# Tuning a helical minibinder against a Lapillicoccus protein

The surface this binder covers is mostly hydrophobic: one face of a helix lined with valine, alanine, leucine and isoleucine, beside strands and proline-bearing loops, with charged side chains around the rim. It belongs to a polyketide cyclase/dehydrase/lipid transport protein from Lapillicoccus.

Target sequence: MRRTIEVAGPAPVGEVWERYAVVSAWRTWSPPIRHVDATAPRIAPGVTGLVRGPAGVLVTFRVDEVDEERRTWAWEVRSGPVAARLEHGVRVAEGDAGSVTTLTVDGPAAVALVYPEVARIALHRLVAA

Starting binder: DKDELFYLLFVKTFKIIKYLVRKKRAFFSNGGDAESAEDEEEEESLEIARRFRREVDENFLPP

Structure prediction before any mutation:
Amino acid sequence: MRRTIEVAGPAPVGEVWERYAVVSAWRTWSPPIRHVDATAPRIAPGVTGLVRGPAGVLVTFRVDEVDEERRTWAWEVRSGPVAARLEHGVRVAEGDAGSVTTLTVDGPAAVALVYPEVARIALHRLVAA
Amino acid sequence: DKDELFYLLFVKTFKIIKYLVRKKRAFFSNGGDAESAEDEEEEESLEIARRFRREVDENFLPP
């Protein structure tokens, strides 16, 4: 199943993109991310890693695509029986008043329907001033 | 603390998603067909998503 959500906020696209692109920045807008071990400090095709969350949650990942000019990227994530492809982007909001970020989830219905609702919390922080 | 509430919701989300994926797998293995297993997962997932949407709207996001 494939679902897309969008979240708007006041942050400029360049700042939002750096928050996506710099792996050590993920925990600053997504607090459940406790620690990230990655093969590079910045996302790029072929980067892999491990996200550590609360209560022993572990997520492995591989970055598939990064377009620095369009400010889009895609990665595959796995935790136990669950795997999904996540696609992200950020664009200038209409009227030049900040940005709109997108999340597309491609995976099991449980992931595509449930995860985006909770992800809205982190995405609102991502695009915040 | 909003961060503590977010941590708890995140853990709950992970547990429920893993449960739904395993349940679909078990239903299919017990002689259910693949289409019926996917329909059951989708229906239950929609109900759970509506509950999470309300919780997020009420506790984490401005109106």

The binder has 63 residues. Its first helix runs from target P31 and P32 across to P81 and V82, also touching the target helix. Its second follows that helix from A109 to I121.

The structures are computed, and every effect on binding is judged from a model's assessment of the interface, not measured. Each trial mutates the best design so far, called the parent. Mutations always refer to the binder.

## Trial 1: S45M, L46M, I48L

On the second helix, S45 and L46 rest on target L113, and I48 on target V114. This variant is predicted to bind far worse, so the parent stays.

M45 spreads onto target A109 and A110, but M46 only grazes L113 and L48 has no lasting contact. Methionine may be too bulky at 45, though the effects cannot be separated.

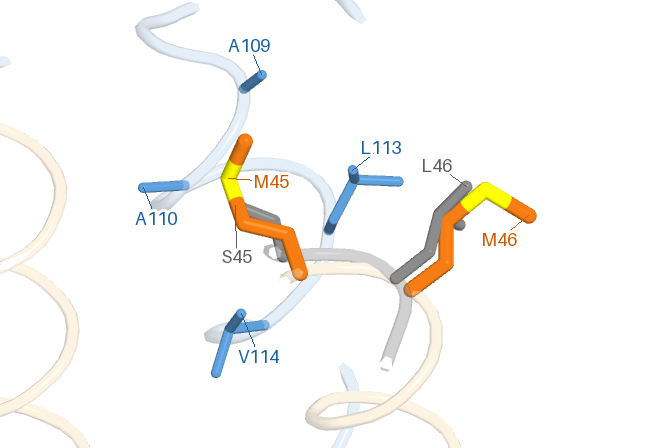
S45M and L46M beside target A109, A110, L113 and V114, with old side chains gray, new ones orange and target residues blue. Here and below, any dashes link polar atoms that lie close in one sampled model; the text goes by what most predictions agree on, which may be fewer bonds.

## Trial 2: F6D, I17L, D57E

F6 sits among target P31, P32, I121 and A122, and I17 among target V82, A110, V111, V114 and Y115. D57 forms a salt bridge with target R120. Predicted affinity falls relative to the parent, and the mutations are dropped.

D6 pairs with target R125 in place of binder D3, but keeps only P31 of its old neighbors. L17 loses target Y115, and E57 loses its bridge. Trading a well-surrounded ring for a charge is one plausible cost.

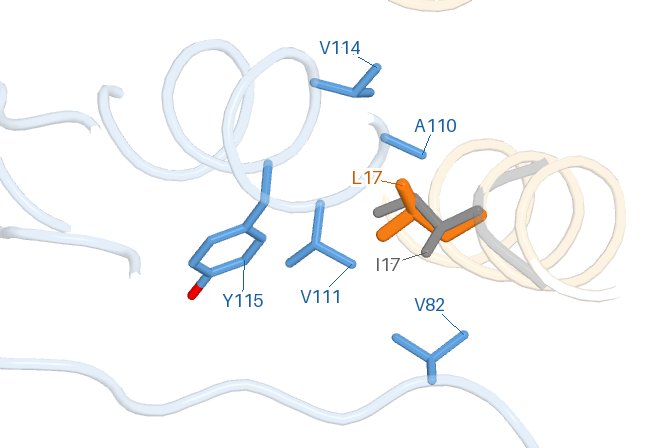
I17L among target V82, A110, V111, V114 and Y115.

## Trial 3: S45A, V56A

S45 touches target L113, while V56 leans on target I121. Against the parent, the pair is modelled as weaker and is set aside.

Both alanines keep those partners, although binder F10 loses target V57. The contacts explain little here; perhaps alanine covers I121 less fully than valine.

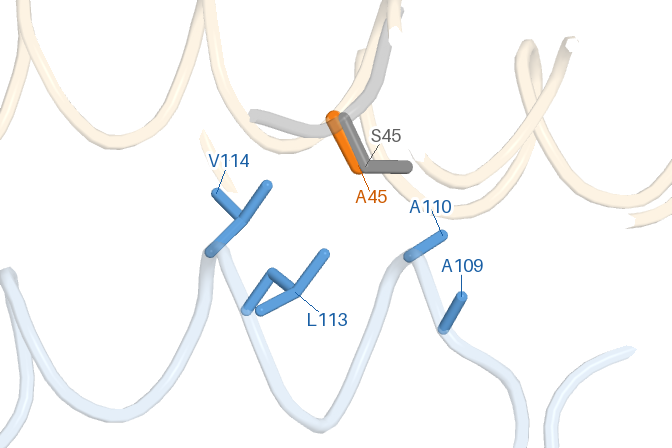
S45A near target A109, A110, L113 and V114.

## Trial 4: F6M, F14L, R53T

F6 spans the target's P31 loop and helix, F14 covers target V57, V59 and S79, and R53 pairs with target E117. With these mutations, the binder is expected to grip less well. The parent stays.

M6 loses target P32 and A122, L14 loses target V59, and T53 replaces the salt bridge with a hydrogen bond. The smaller side chains probably fill the surface less completely.

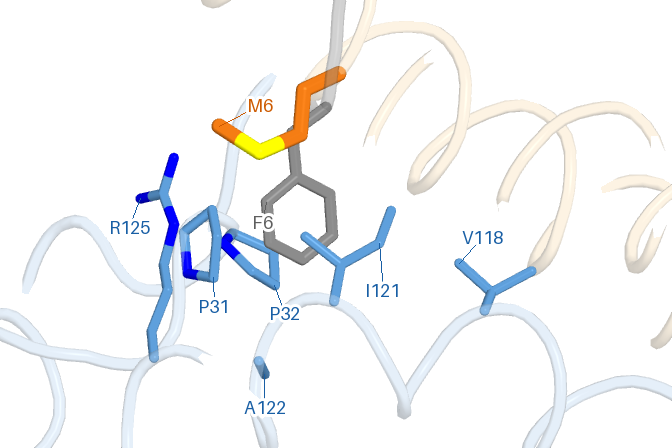
F6M with target P31, P32, V118, I121, A122 and R125.

## Trial 5: K2Q, F10Y, S45E

K2 grazes target R125, F10 lies on target P32, P54 and V57, and S45 meets target L113. Given these mutations, the binder is predicted to bind far worse, and none is kept.

Q2 still grazes R125, Y10 exchanges target V57 for V118, and E45 only skims the target helix. An added hydroxyl and a carboxylate both face nonpolar surface, where shedding water could be costly.

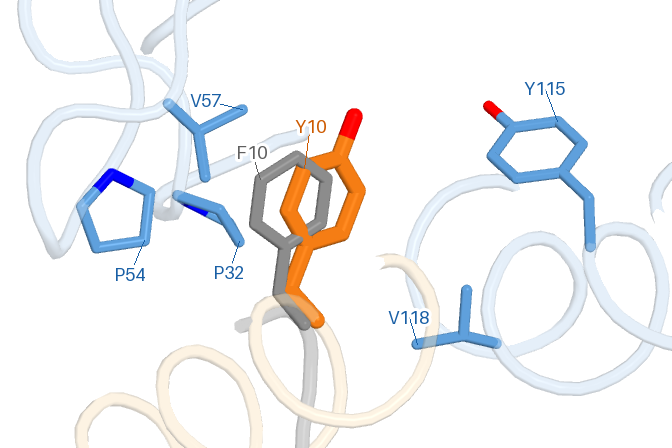
F10Y with target P32, P54, V57, Y115 and V118.

## Trial 6: S36E, F52I, P63Q

F52 rests on target V114 and V118, while S36 and P63 have no lasting target contact. Following these mutations, the modelled complex shows improved binding, and this becomes the parent.

I52 lies against target E117, binder F6 gains target R125, and E36 and Q63 remain off the interface. A smaller residue at 52 may let the helices settle better, but contacts are also lost elsewhere, so the cause is uncertain.

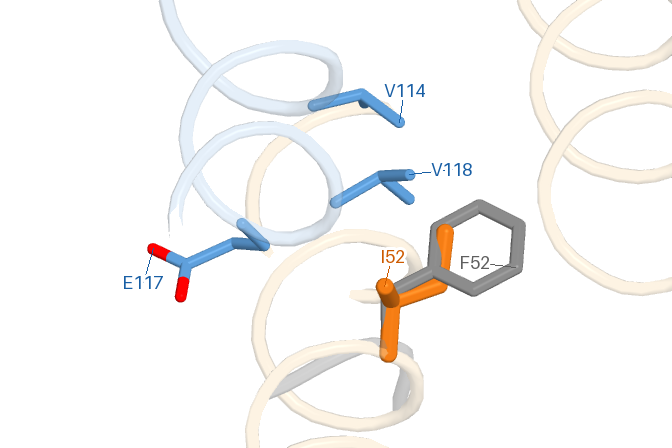
F52I beside target V114, E117 and V118.

## Trial 7: K18A, I52V

K18 lies along target S79, P81 and V82, and I52 touches target E117. The variant is predicted to bind about as well as the parent, which stays.

A18 only brushes P81 and V82, while V52 keeps E117. The long lysine appears dispensable, perhaps because binder F14 now reaches target V82.

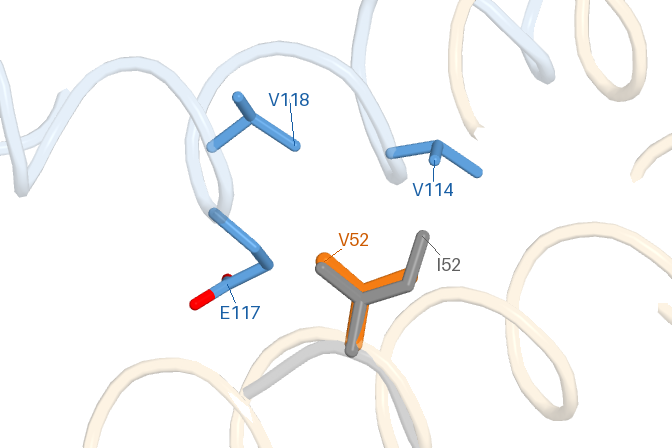
I52V beside target V114, E117 and V118.

## Trial 8: K18A, R25D, I52V

The same changes to K18, by the target's P81 loop, and I52, by target E117, come with a mutation of R25, which grazes target P81. Computed affinity stays roughly level, and the parent is retained.

A18 and V52 behave as before, and D25 has no stable partner. Reversing this peripheral charge seems to matter little.

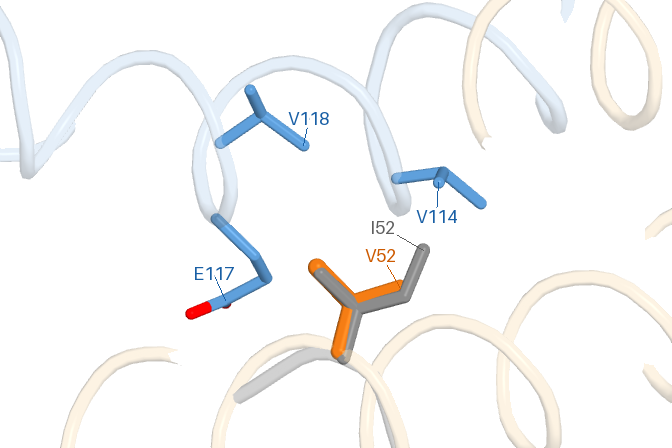
I52V with target V114, E117 and V118.

## Trial 9: D3Q, F14D, R22P

D3 touches target P31 and pairs with R125. In this parent, F14 covers target V57 and S79, and R22 rests on target P81. The variant is modelled as weaker than the parent and is dropped.

Q3 loses the salt bridge, D14 keeps only V57, and P22 still meets P81. Any could contribute: a lost charge pair, an acid against a valine, or a proline straining the helix.

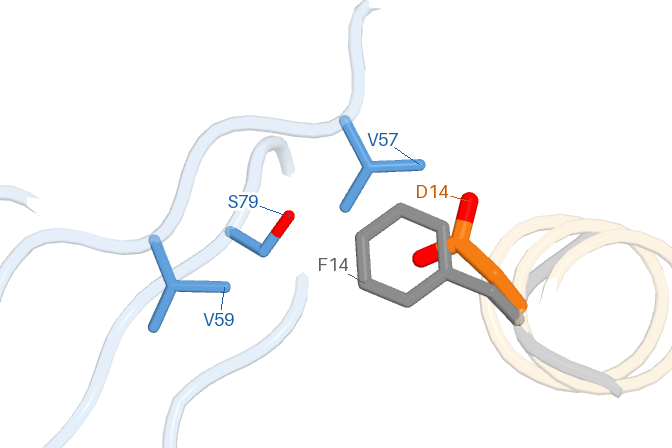
F14D near target V57, V59 and S79.

## Trial 10: Y7S, K18A

Y7 now lies against target R34 and P54, and K18 along target S79, P81 and V82. With both shortened, the binder is expected to grip better, and it becomes the parent.

S7 hydrogen-bonds to R34 and keeps P54, while A18 makes only glancing contact. Binder F6 gains target V118, and binder F14 gains target V82. Since earlier K18A combinations changed little, serine's polar fit with the arginine is the likelier cause, though it is never tested alone.

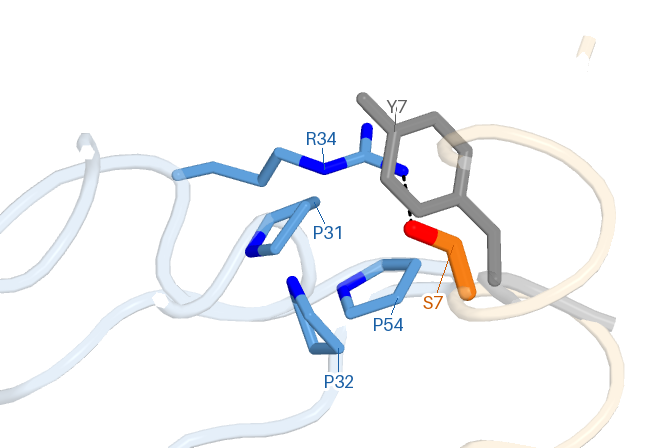
Y7S with target P31, P32, R34 and P54.

## Trial 11: T13V, L46K

T13 touches target V118, and L46 touches target L113. Given this pair, the binder is predicted to bind much as before, so the parent stays.

V13, similar in shape to threonine, keeps V118, while K46 only brushes L113. Both positions may be tolerant, or small effects may cancel.

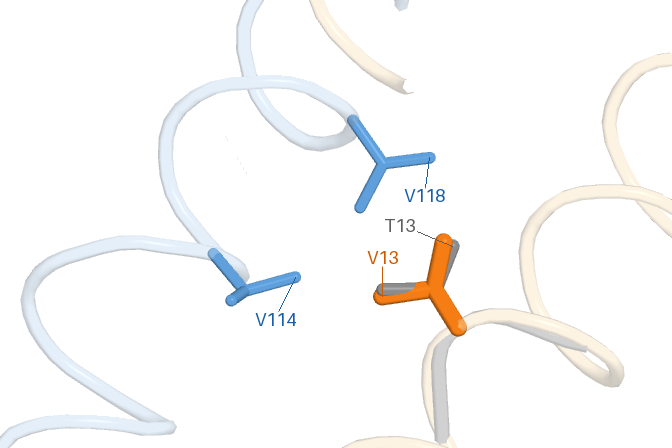
T13V beside target V114 and V118.

## Trial 12: I17V, L61Q

I17 fills the space between target V82 and the target helix, and L61 rests on target H124. Following these mutations, the modelled complex shows impaired binding, and neither is kept.

V17 no longer reaches target Y115, Q61 lets go, and binder D57 loses its bridge to target R120. Leucine also missed Y115, suggesting that isoleucine's particular shape matters.

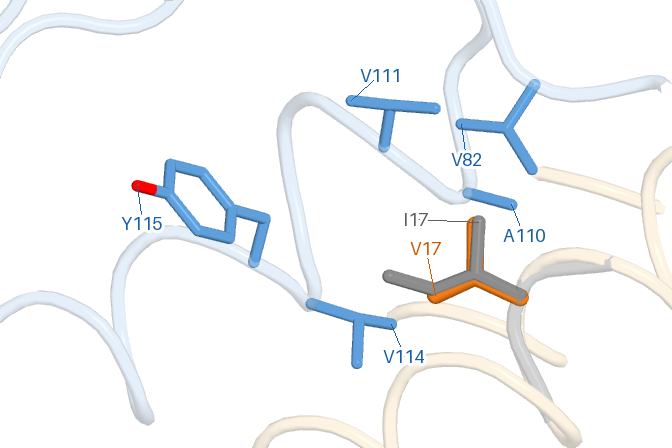
I17V among target V82, A110, V111, V114 and Y115.

## Trial 13: V56P, D57E

V56 leans on target I121, and D57 pairs with target R120. This variant is predicted to bind far worse and is discarded.

P56 loses its contact, and E57 merely grazes target H124. Proline lacks the backbone NH that a helix uses for hydrogen bonding, so it may distort this stretch. The salt bridge also vanishes, as in the earlier D57E variant.

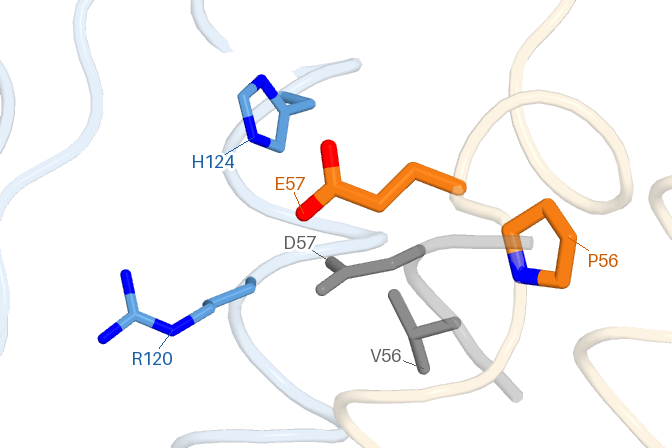
V56P and D57E near target R120 and H124, with the old binder laid onto the new pose.

## Trial 14: L9I, I17G, I48M

L9 touches target V118, I17 occupies its hydrophobic hollow beside target V82, and I48 meets target V114. Predicted affinity falls steeply, and the parent stays.

I9 keeps its partner, but G17 only skims target V82 and A110, and M48 hardly reaches V114. Glycine probably leaves a cavity and loosens the helix, making it the leading suspect.

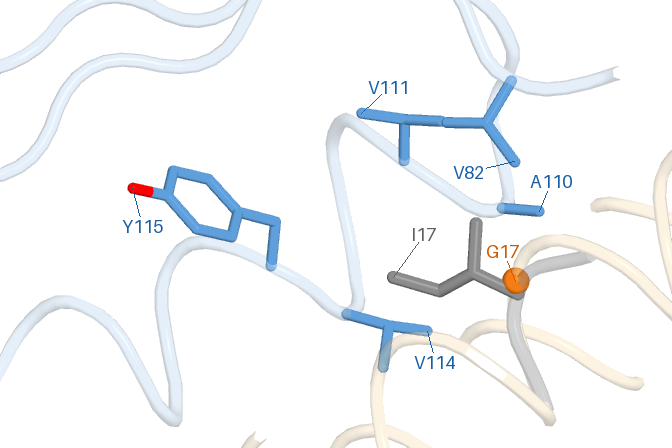
I17G among target V82, A110, V111, V114 and Y115.

## Trial 15: V21T, R25G, F60D

V21 touches target P81 and P108, R25 now rests on P81, and F60 covers target I121. Against the parent, computed binding is weaker, so the set is dropped.

T21 loses P108, and G25 and D60 have no lasting contacts. The binder's tail finds new contacts with target I121 and H124, apparently not enough to replace the lost nonpolar packing.

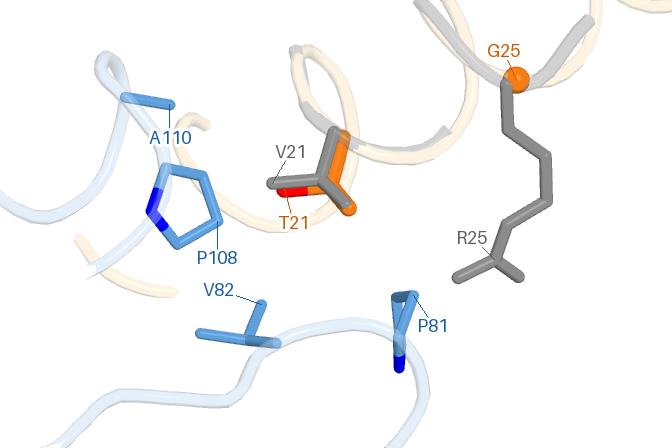
V21T and R25G with target P81, V82, P108 and A110.

## Trial 16: V21I, E41M, I48A

V21 sits against target P81 and P108, E41 against target A109 and A110, and I48 against target V114. With these mutations, the binder is expected to grip better, and all are carried forward.

I21 adds target V82, M41 keeps both alanines, and A48 only brushes V114, while binder I52 gains target V118. Isoleucine's extra carbon plausibly fills a gap, though the other changes may help.

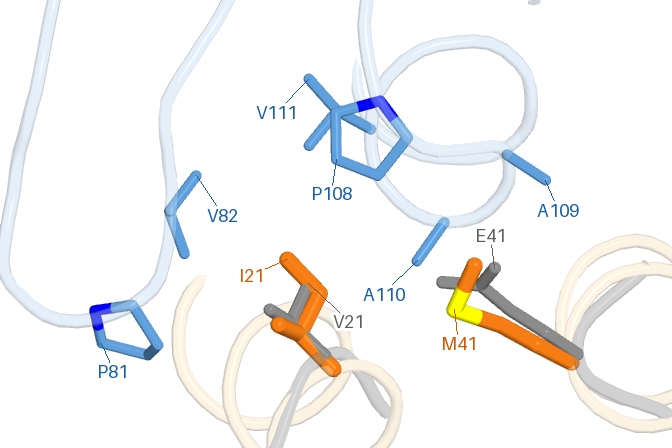
V21I and E41M with target P81, V82, P108, A109, A110 and V111.

## Trial 17: F27R, S45A

F27 is off the interface. S45 touches target L113 and, in this parent, hydrogen-bonds to the backbone of target A110. Given these mutations, the binder is predicted to bind about the same, and the parent stays.

R27 finds no partner, and A45 keeps L113 without the hydrogen bond. Small size may matter more than the hydroxyl, which hints that V56A was the cost in trial 3, albeit on another parent.

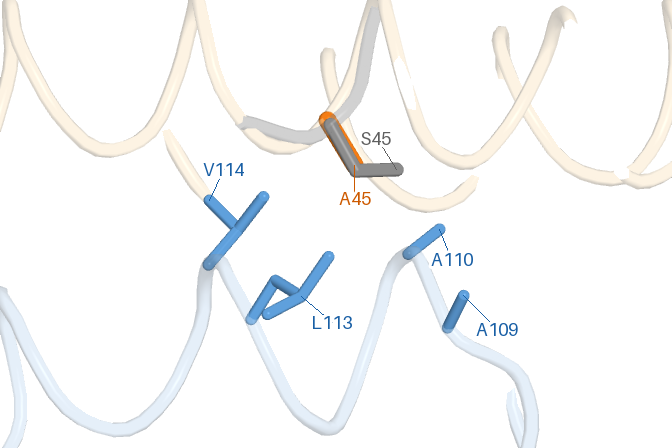
S45A near target A109, A110, L113 and V114.

## Trial 18: S29A, M41E, S45A

S29 has no stable target contact, M41 lies on target A109 and A110, and S45 meets target A110 and L113. Following these mutations, modelled binding is essentially unchanged, so the parent is retained.

A29 stays clear, E41 touches the same alanines, and A45 again gives up the hydrogen bond. Binder E4 gains a salt bridge to target R34. Restoring glutamate at little apparent cost suggests that trial 16's gain owes more to V21I or I48A.

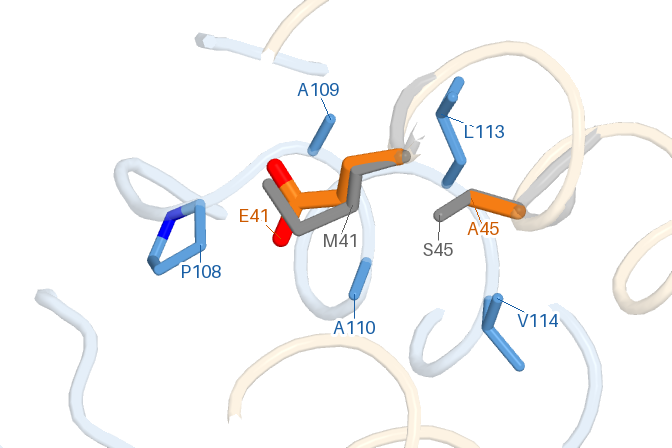
S45A and M41E with target P108, A109, A110, L113 and V114.

## The resulting design

The best design comes from trial 16 and carries Y7S, K18A, V21I, S36E, E41M, I48A, F52I and P63Q. It is predicted to bind far better than the start, with a confidently modelled interface.

Final binder: DKDELFSLLFVKTFKIIAYLIRKKRAFFSNGGDAEEAEDEMEEESLEAARRIRREVDENFLPQ

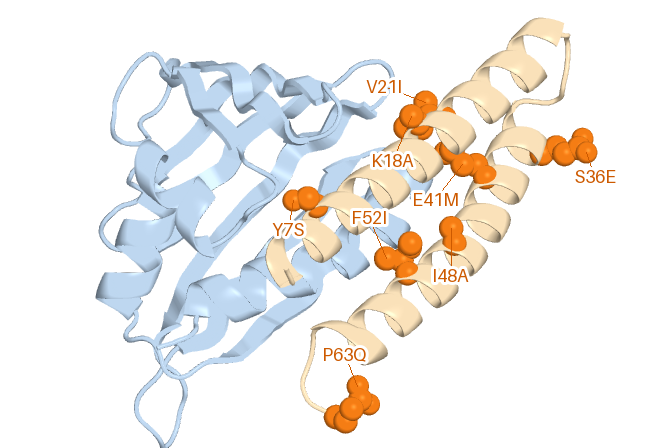
The whole final complex, with the target pale blue, the binder pale orange and side chains that differ from the start as orange spheres.

## What this target wants

Because the mutations came in groups, preferences at single positions are inferences. The predictions favor a hydrophobic stripe along the binder's first helix: phenylalanines at 6 and 10 by target P32, another at 14 over target V57, and isoleucines at 17 and 21 around target V82. At the rim they favor matched polar partners, with binder D3, S7 and R53 facing target R125, R34 and E117 respectively.

On the second helix, they favor serine or alanine at 45, a medium branched side chain at 52, and nonpolar cover for target I121 from binder V56 and F60. Alanine appears sufficient at 18 and 48, and 41 accepts methionine or glutamate.

The predictions argue against acids at binder positions 6, 14 and 60, long side chains at 45, added hydroxyls at 10 and 21, shrinking or reshaping I17, and proline within either helix.